Q: The target is a GreA/GreB family elongation factor from Allomuricauda.

Target sequence: MKFGDVIMEKTDYLALKKILNFHKYYHDYLQKDALDMLKERLDHAKIYDGSELPEGIVRLYSRITVAKKSGEKQSFQLVLEPDGVNDDNKVSVRSILGAALIGRSEGDQVVLPNKSDQIAIEKVEWMVTKDSMSYSIKNE

Starting minibinder: QSQEDILAEFALDFLEEVVEQLAGSVSITEEEVIQLVRLFFKDNGEEFDEEIFNRFFLENPENRRRFQRILREIRRRAQ

A model of the two together, with the target as the first chain:
């Protein structure tokens, strides 16, 4: 990792690992490059409990601001659901962009697969929301 | 075989991979493992209760062996 390790919260790791195993079970081939990227990240991630997670780590349901080389900025929420959920400000972790961001740190430079696209992670915000609570693994 | 047989096999694959990778960095409990199996079946549209657990994890010799190995590894790391 050039500008930081892949660091992942335990619940995010478990959710993404289930997705990869589900893909094997149902043979879902959507976004093959993104799934390959997720597999690589999960295989090399350093995993933390949420209470021990460093600040500024990209998590599921984080709001992320990225900047392109041009200076153009973009903000969105990284989500577990597939693309096509009618919200322009959400990016699926199953997409190329989402897969490239999960587990990265605020301040990282990230190179997308075609190498001509490089983005900087300028800001990462995460807060407990309805979406993040509904996704959590809890023992009731 | 049945859909539940297939799901049980994939759940065990999932648990084996998870326990292996969490080694040394993050704890995972037996209770969390059972909850993960429940969620795995639920995500695939299947109920997971004591009867299903007994049938597919305890009464199936191969699945029982794999599941017991997972539990032994968790217990070993807890020491």
């Amino acid at each position: 990792m050039k500008f930081g390790d892949v660091i992942m919260e335990k619940t995010d790791y478990l959710a993404l690992k289930k997705i990869l195993n589900f893909h094997k079970y149902y043979h879902d081939y959507l976004q093959k490059d993104a799934l390959d990227m997720l597999k690589e990240r999960l295989d090399h991630a350093k995993i933390y409990d949420g209470s021990e997670l460093p600040e500024g780590i990209v998590r599921l349901y984080s709001r992320i601001t990225v900047a392109k080389k041009s200076g153009e900025k973009q903000s969105f929420q990284l989500v577990l659901e597939p693309d096509g959920v009618n919200d322009d400000n959400k990016v699926s972790v199953r997409s190329i962009l989402g897969a490239a961001l999960i587990g990265r740190s605020e301040g990282d430079q990230v190179v997308l697969p075609n190498k001509s696209d490089q983005i900087a992670i300028e800001k990462v915000e995460w807060m407990v929301t309805k979406d993040s609570m509904s996704y959590s693994i809890k023992n009731e | 075989q049945s859909q539940e047989d297939i799901l049980a096999e994939f759940a065990l694959d999932f648990l084996e991979e998870v326990v292996e990778q969490l080694a040394g960095s993050v704890s995972i409990t037996e209770e969390e493992v059972i909850q993960l199996v429940r969620l795995f079946f639920k995500d695939n549209g299947e109920e997971f209760d004591e009867e299903i657990f007994n049938r597919f994890f305890l009464e199936n010799p191969e699945n029982r062996r794999r599941f017991q190995r997972i539990l032994r590894e968790i217990r070993r790391r807890a020491q």

All structures and binding outcomes here are computed predictions, not measurements. What does F10M do in the binder's first helix?

A: Predicted affinity decreases. F10 rests against the target's Y25, and with methionine there the binder cannot be placed reliably. Losing a contact between aromatic rings may be the cost in this setting. The starting design remains the incumbent, the best so far and the base for each new mutant.

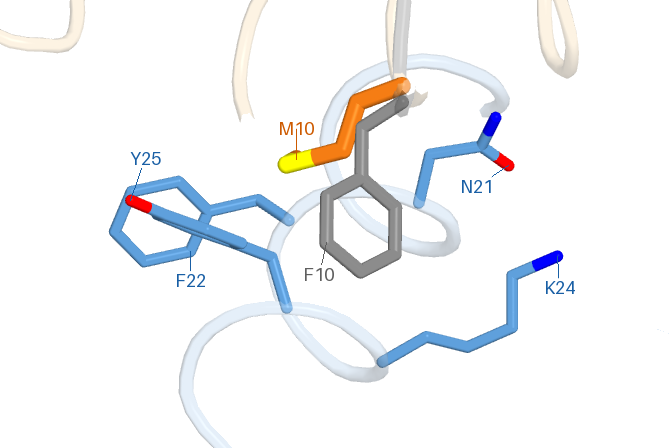
F10M, with the old side chain in gray, the new one in orange, and target residues N21, F22, K24 and Y25 in blue. In every panel, a dashed line is a polar contact in that particular model; some don't hold up in repeat predictions, and the text doesn't count them.

Q: What about F10L, with E32N in the second helix?

A: This mutant is expected to be a weaker binder. It gives up both the ring beside target Y25 and the charge behind E32's salt bridge to target K10. Its pose is uncertain, and either loss could be responsible.

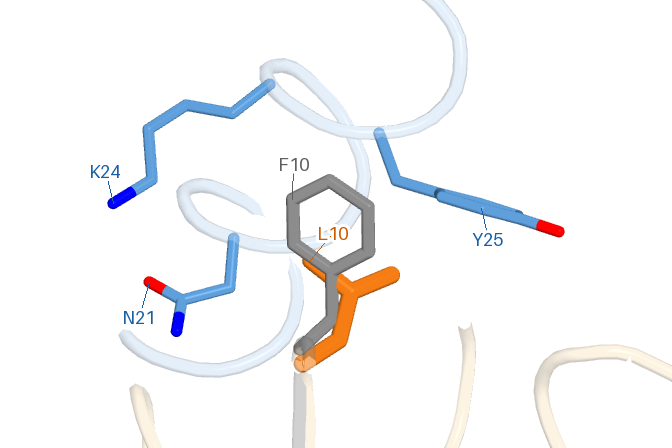
F10L beside target residues N21, K24 and Y25.

Q: How do L7I and L22Y fare, both in the first helix?

A: They come out behind in the prediction. L7 has no consistent partner, while L22 sits against the target's Y13 and I47. Tyrosine may be too bulky or polar there, though the paired edit and an unresolved pose leave that open.

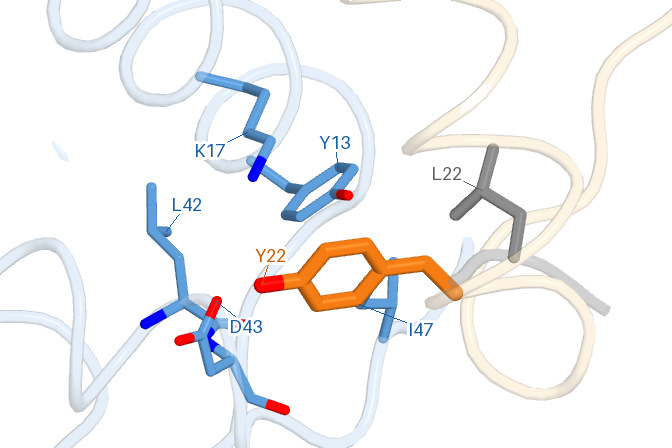
L22Y near target residues Y13, K17, L42, D43 and I47.

Q: And S25M, in the loop after that helix?

A: Predicted affinity decreases. S25 only grazes target I47, and the mutant has no dependable placement, so the contacts do not explain the loss.

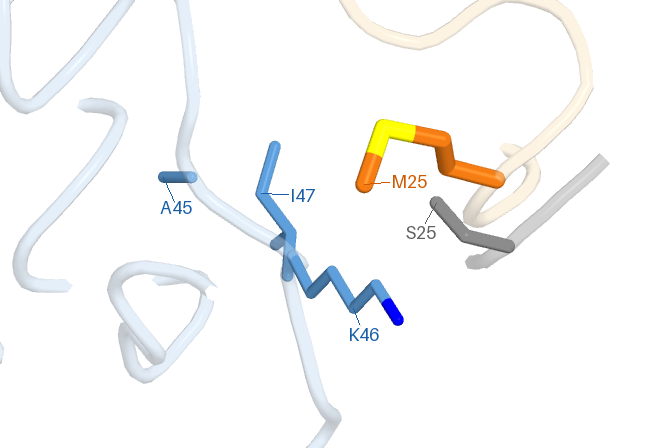
S25M alongside target residues A45, K46 and I47.

Q: What happens with Q3V and F14L in the first helix?

A: A weaker binder is expected. Q3 makes no lasting contact, but F14 lies against the target's K17, K18 and N21. Leucine might cover the lysines' hydrocarbon stems less well than a broad ring, but its contacts are unclear and neither edit is isolated.

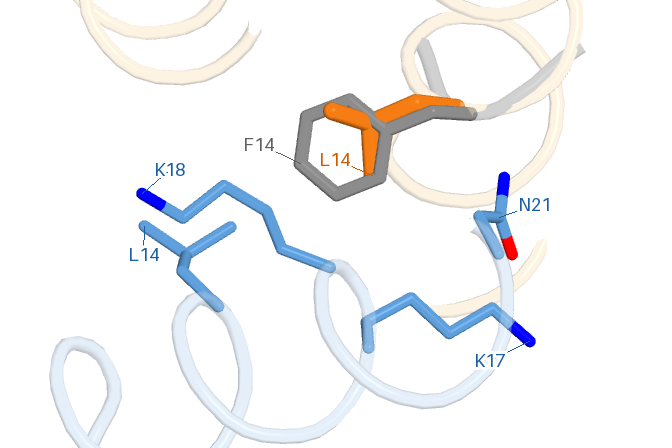
F14L among target residues L14, K17, K18 and N21.

Q: What does I6R do, early in the same helix?

A: Predicted affinity increases. I6 has no regular contact with the target, whereas arginine just reaches its Y25. Elsewhere, binder N44 gains packing against target Y26, and binder E17 loses its salt bridge to target K24. A long, charged side chain may suit the edge of the interface, though these changes offer no clear cause. I6R joins the incumbent.

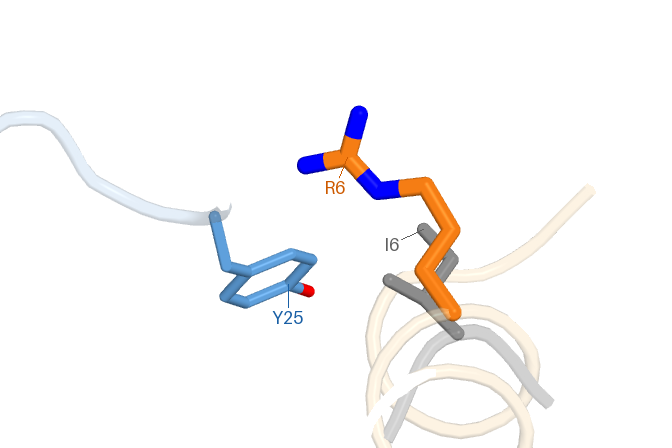
I6R with target residue Y25.

Q: How about L7W with E17W, also on that helix?

A: This mutant comes out far behind in the prediction. In the incumbent, L7 now touches target Y25, and E17 lies along target K17 and forms a salt bridge with it. Tryptophan cannot keep that charge pairing, and added bulk at either site may interfere. No trustworthy pose emerges.

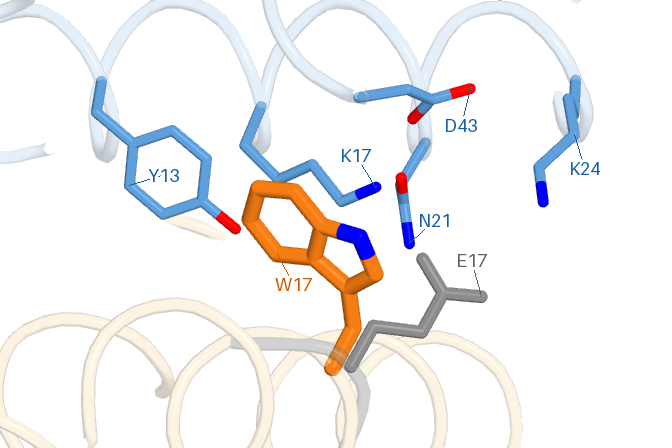
E17W near target residues Y13, K17, N21, K24 and D43.

Q: And V18T in the first helix, with E31Q in the second?

A: Predicted affinity decreases. V18 nestles against the target's Y13 and L14, while E31 merely brushes its N139. Threonine keeps valine's shape but brings a hydroxyl to a hydrophobic patch, a plausible penalty. The new contacts are uncertain, and E31Q may contribute.

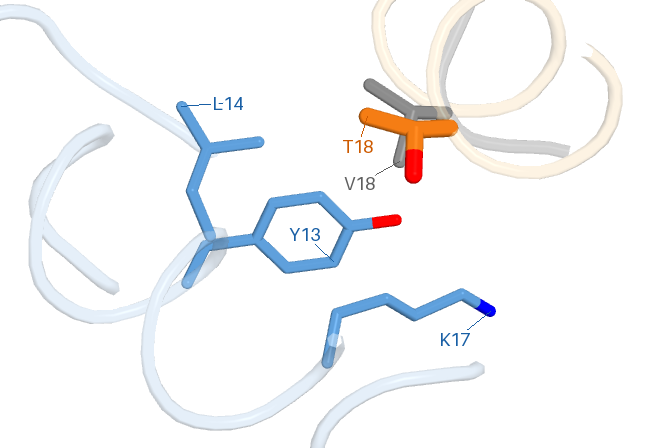
V18T facing target residues Y13, L14 and K17.

Q: What comes of V26A in the loop?

A: The mutant is expected to be a much weaker binder. V26 fits against the target's K10, I47, Y48 and D49, and with alanine the binder finds no convincing position. A lone methyl group probably cannot fill the space that branched valine occupies.

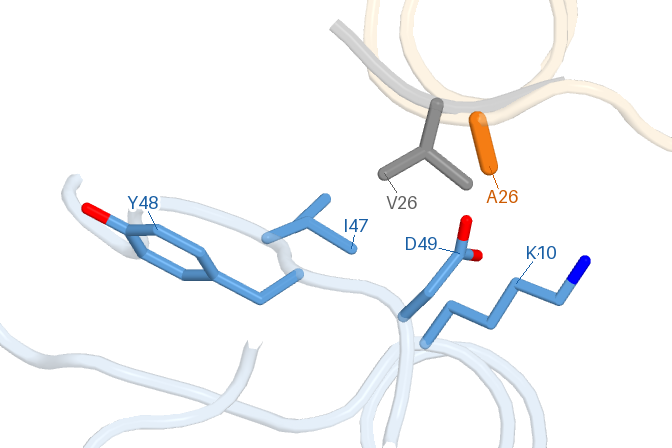
V26A with target residues K10, I47, Y48 and D49.

Q: What does V18L do?

A: Predicted affinity decreases sharply. Valine's packing against target Y13 and L14 gives way to an unresolved pose. Leucine is also hydrophobic, so its extra length or different branching is the likely problem.

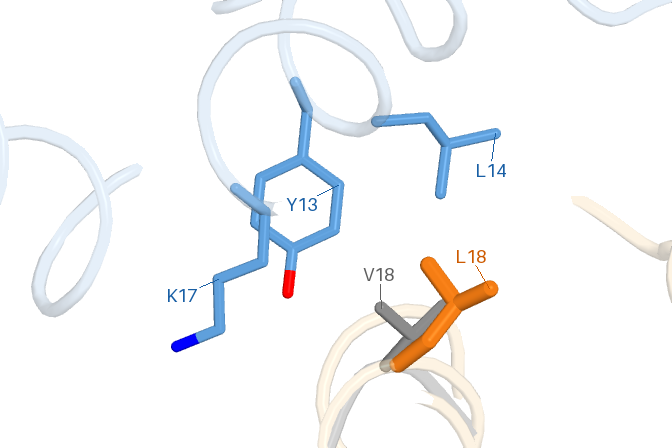
V18L beside target residues Y13, L14 and K17.

Q: And V18W?

A: It comes out far behind in the prediction. There is no reliable picture of the indole where valine meets target Y13 and L14. Together with V18L, this suggests little spare room at that spot.

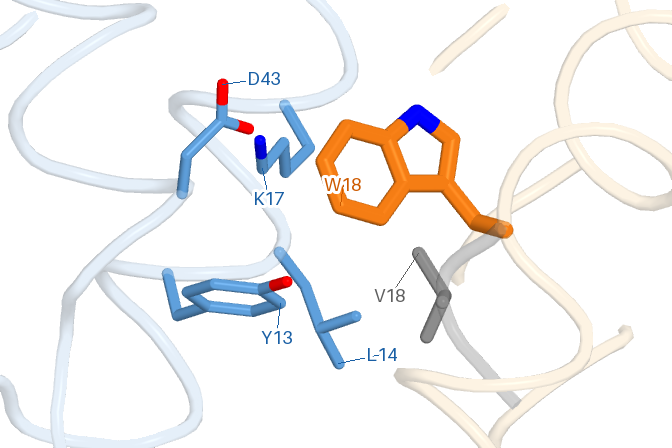
V18W near target residues Y13, L14, K17 and D43.

Q: What about F10M together with Q21K, both in the first helix?

A: This mutant is expected to be a stronger binder. M10 reaches target F22 and Y26 as well as Y25. Binder Q21 hydrogen-bonds to target Y13 and the backbone of L42. K21 instead bonds to the target backbone at D43 and A45, while still lying against Y13 and I47. Binder V18 loses target Y13, and binder N44 loses its packing and hydrogen bond with target Y26.

Lysine's charged amine suits backbone carbonyls near the end of a target helix. Since F10M alone is unfavorable in the starting design, Q21K may drive the gain, but no mutant isolates it. Both edits enter the incumbent alongside I6R.

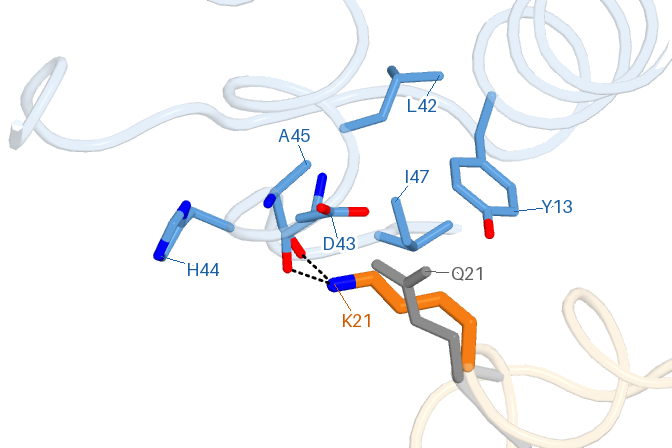
Q21K among target residues Y13, L42, D43, H44, A45 and I47.

Q: How does D43A fare, in the binder's second helix?

A: Predicted affinity decreases steeply. The aspartate's salt bridge to target K18 disappears, alanine touches target F22, and the binder shifts. Binder M10 leaves target F22 and Y25, and binder D13 loses a hydrogen bond to that tyrosine. Binder K21 gains contacts with target D43 and I47, but binder E17 ends up near the like charge of target D43. The salt bridge seems to hold the helices in register.

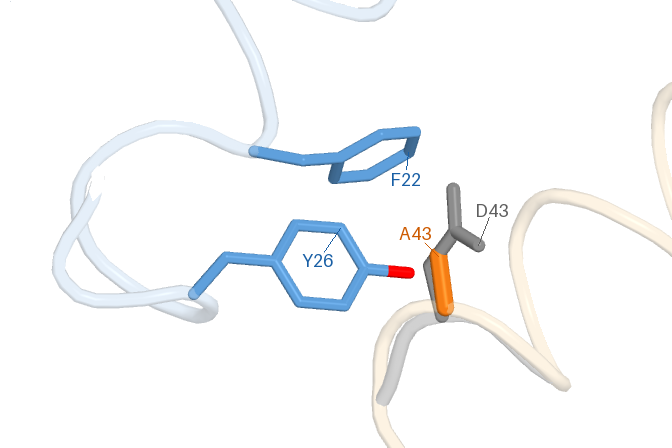
The binder's D43A with target residues F22 and Y26.

Q: What about L22E with L36V, one in each of those helices?

A: A far weaker binder is expected. L22 covers target Y13 and I47, while L36 only skims target L14. Burying a carboxylate against that hydrophobic surface would be costly, although the pose is indeterminate and the shorter V36 could matter too.

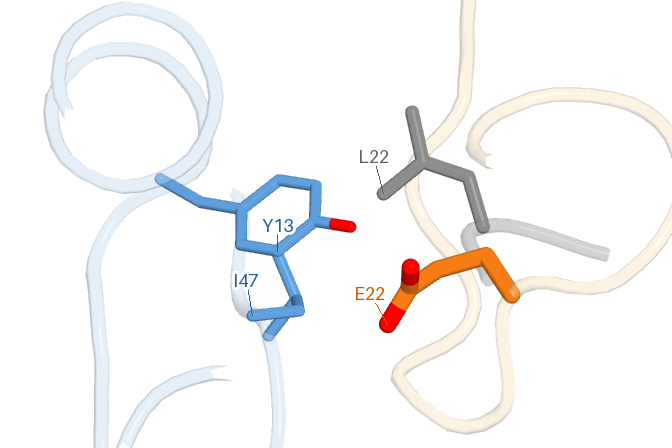
L22E facing target residues Y13 and I47.

Q: What does F14Y do?

A: It comes out ahead in the prediction. The ring stays against target K17 and K18, though no longer against N21, and Y14 adds a hydrogen bond to the backbone of target L14. The hydroxyl apparently supplies a polar anchor while preserving most of the aromatic packing. The incumbent takes on F14Y.

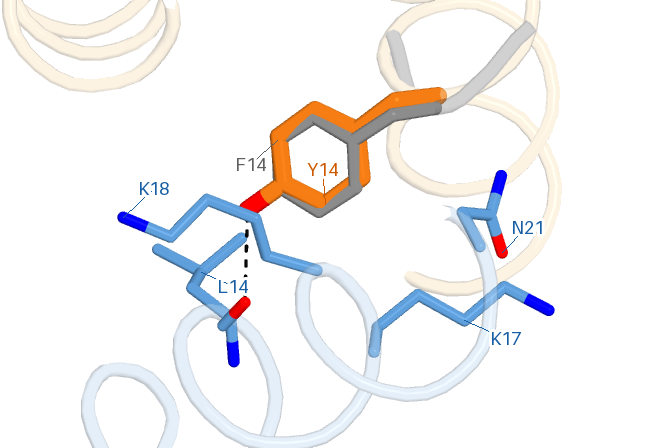
F14Y among target residues L14, K17, K18 and N21.

Q: And M10L, with Q35R in the second helix?

A: Predicted affinity is about the same. L10 keeps methionine's contact with target F22 but loses Y25. Q35 rests on target E140, and arginine adds a hydrogen bond to that residue's backbone and packing against N139. The effects may cancel, or both may be small. Neither edit is kept.

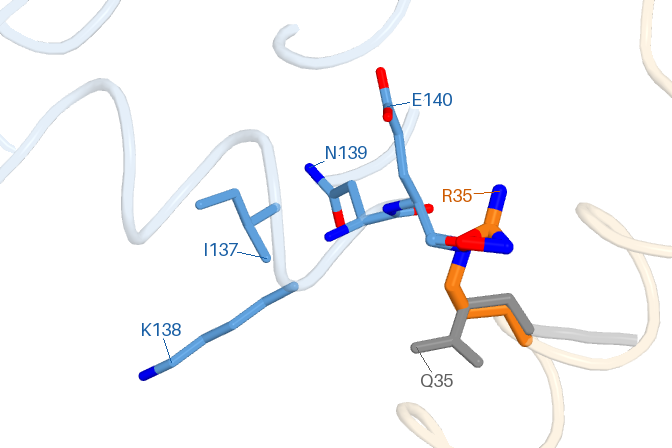
Q35R alongside target residues I137, K138, N139 and E140.

Q: What happens with V18D and the loop edit I28D?

A: Predicted affinity decreases greatly. V18 sits against target L14, and I28 lightly touches target K10. The mutant's placement is unclear, but a charge in valine's hydrophobic niche is a likely liability, with I28D possibly adding to it.

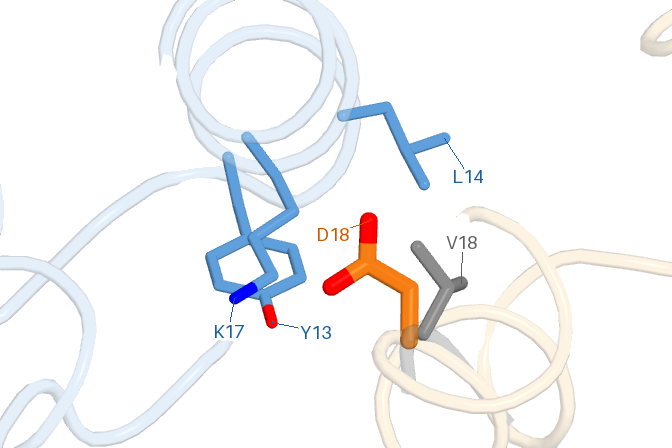
V18D beside target residues Y13, L14 and K17.

Q: How about V26W with Q35H?

A: The pair comes out far behind in the prediction. W26 keeps target K10 and D49 but loses valine's contacts with I47 and Y48. H35 still touches target E140 and adds a hydrogen bond to its backbone, while binder E32 loses target I137. Tryptophan may be too large to settle against the target's strand, though Q35H cannot be ruled out.

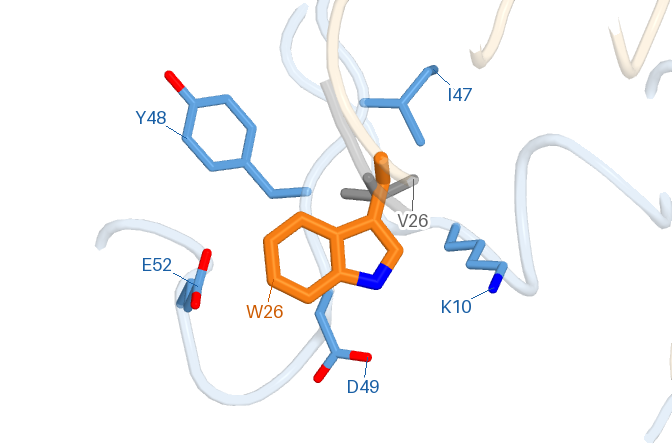
V26W near target residues K10, I47, Y48, D49 and E52.

Q: Which design is best overall?

A: The incumbent carrying I6R, F10M, F14Y and Q21K. It is expected to be a much stronger binder than the starting design, and its interface is modelled with confidence.

Final sequence: QSQEDRLAEMALDYLEEVVEKLAGSVSITEEEVIQLVRLFFKDNGEEFDEEIFNRFFLENPENRRRFQRILREIRRRAQ

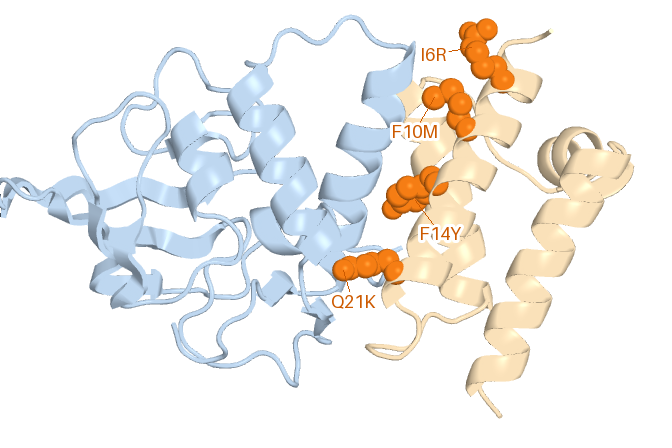
The whole final complex, with the target in pale blue, the binder in pale orange, and side chains that differ from the start as orange spheres.

Q: What does this target want from a binder?

A: The predictions favor closely fitted hydrophobic side chains at the center: V18 against target L14, L22 against target I47, and V26 against target K10, I47, Y48 and D49. From the second helix, L36, L39 and F40 add packing across the target's L14, I137, K18 and F22.

Around that center, they favor tyrosine at binder position 14 and, paired with M10, lysine at 21. Both Y14 and K21 combine packing with hydrogen bonds to the target's backbone. Acidic binder residues meet the target's lysines: D43 pairs with K18, E17 with K17 and K24, and E32 with K10, though only D43 is tested alone. At the edge, arginine is preferred to isoleucine at position 6.

The predictions argue against enlarging V18, shrinking V26, putting methionine at 25 or removing the binder's acid at 43. Less directly, from paired edits, they also disfavor polar or charged residues at 18 and 22, leucine at 14, and tryptophan at 17 or 26.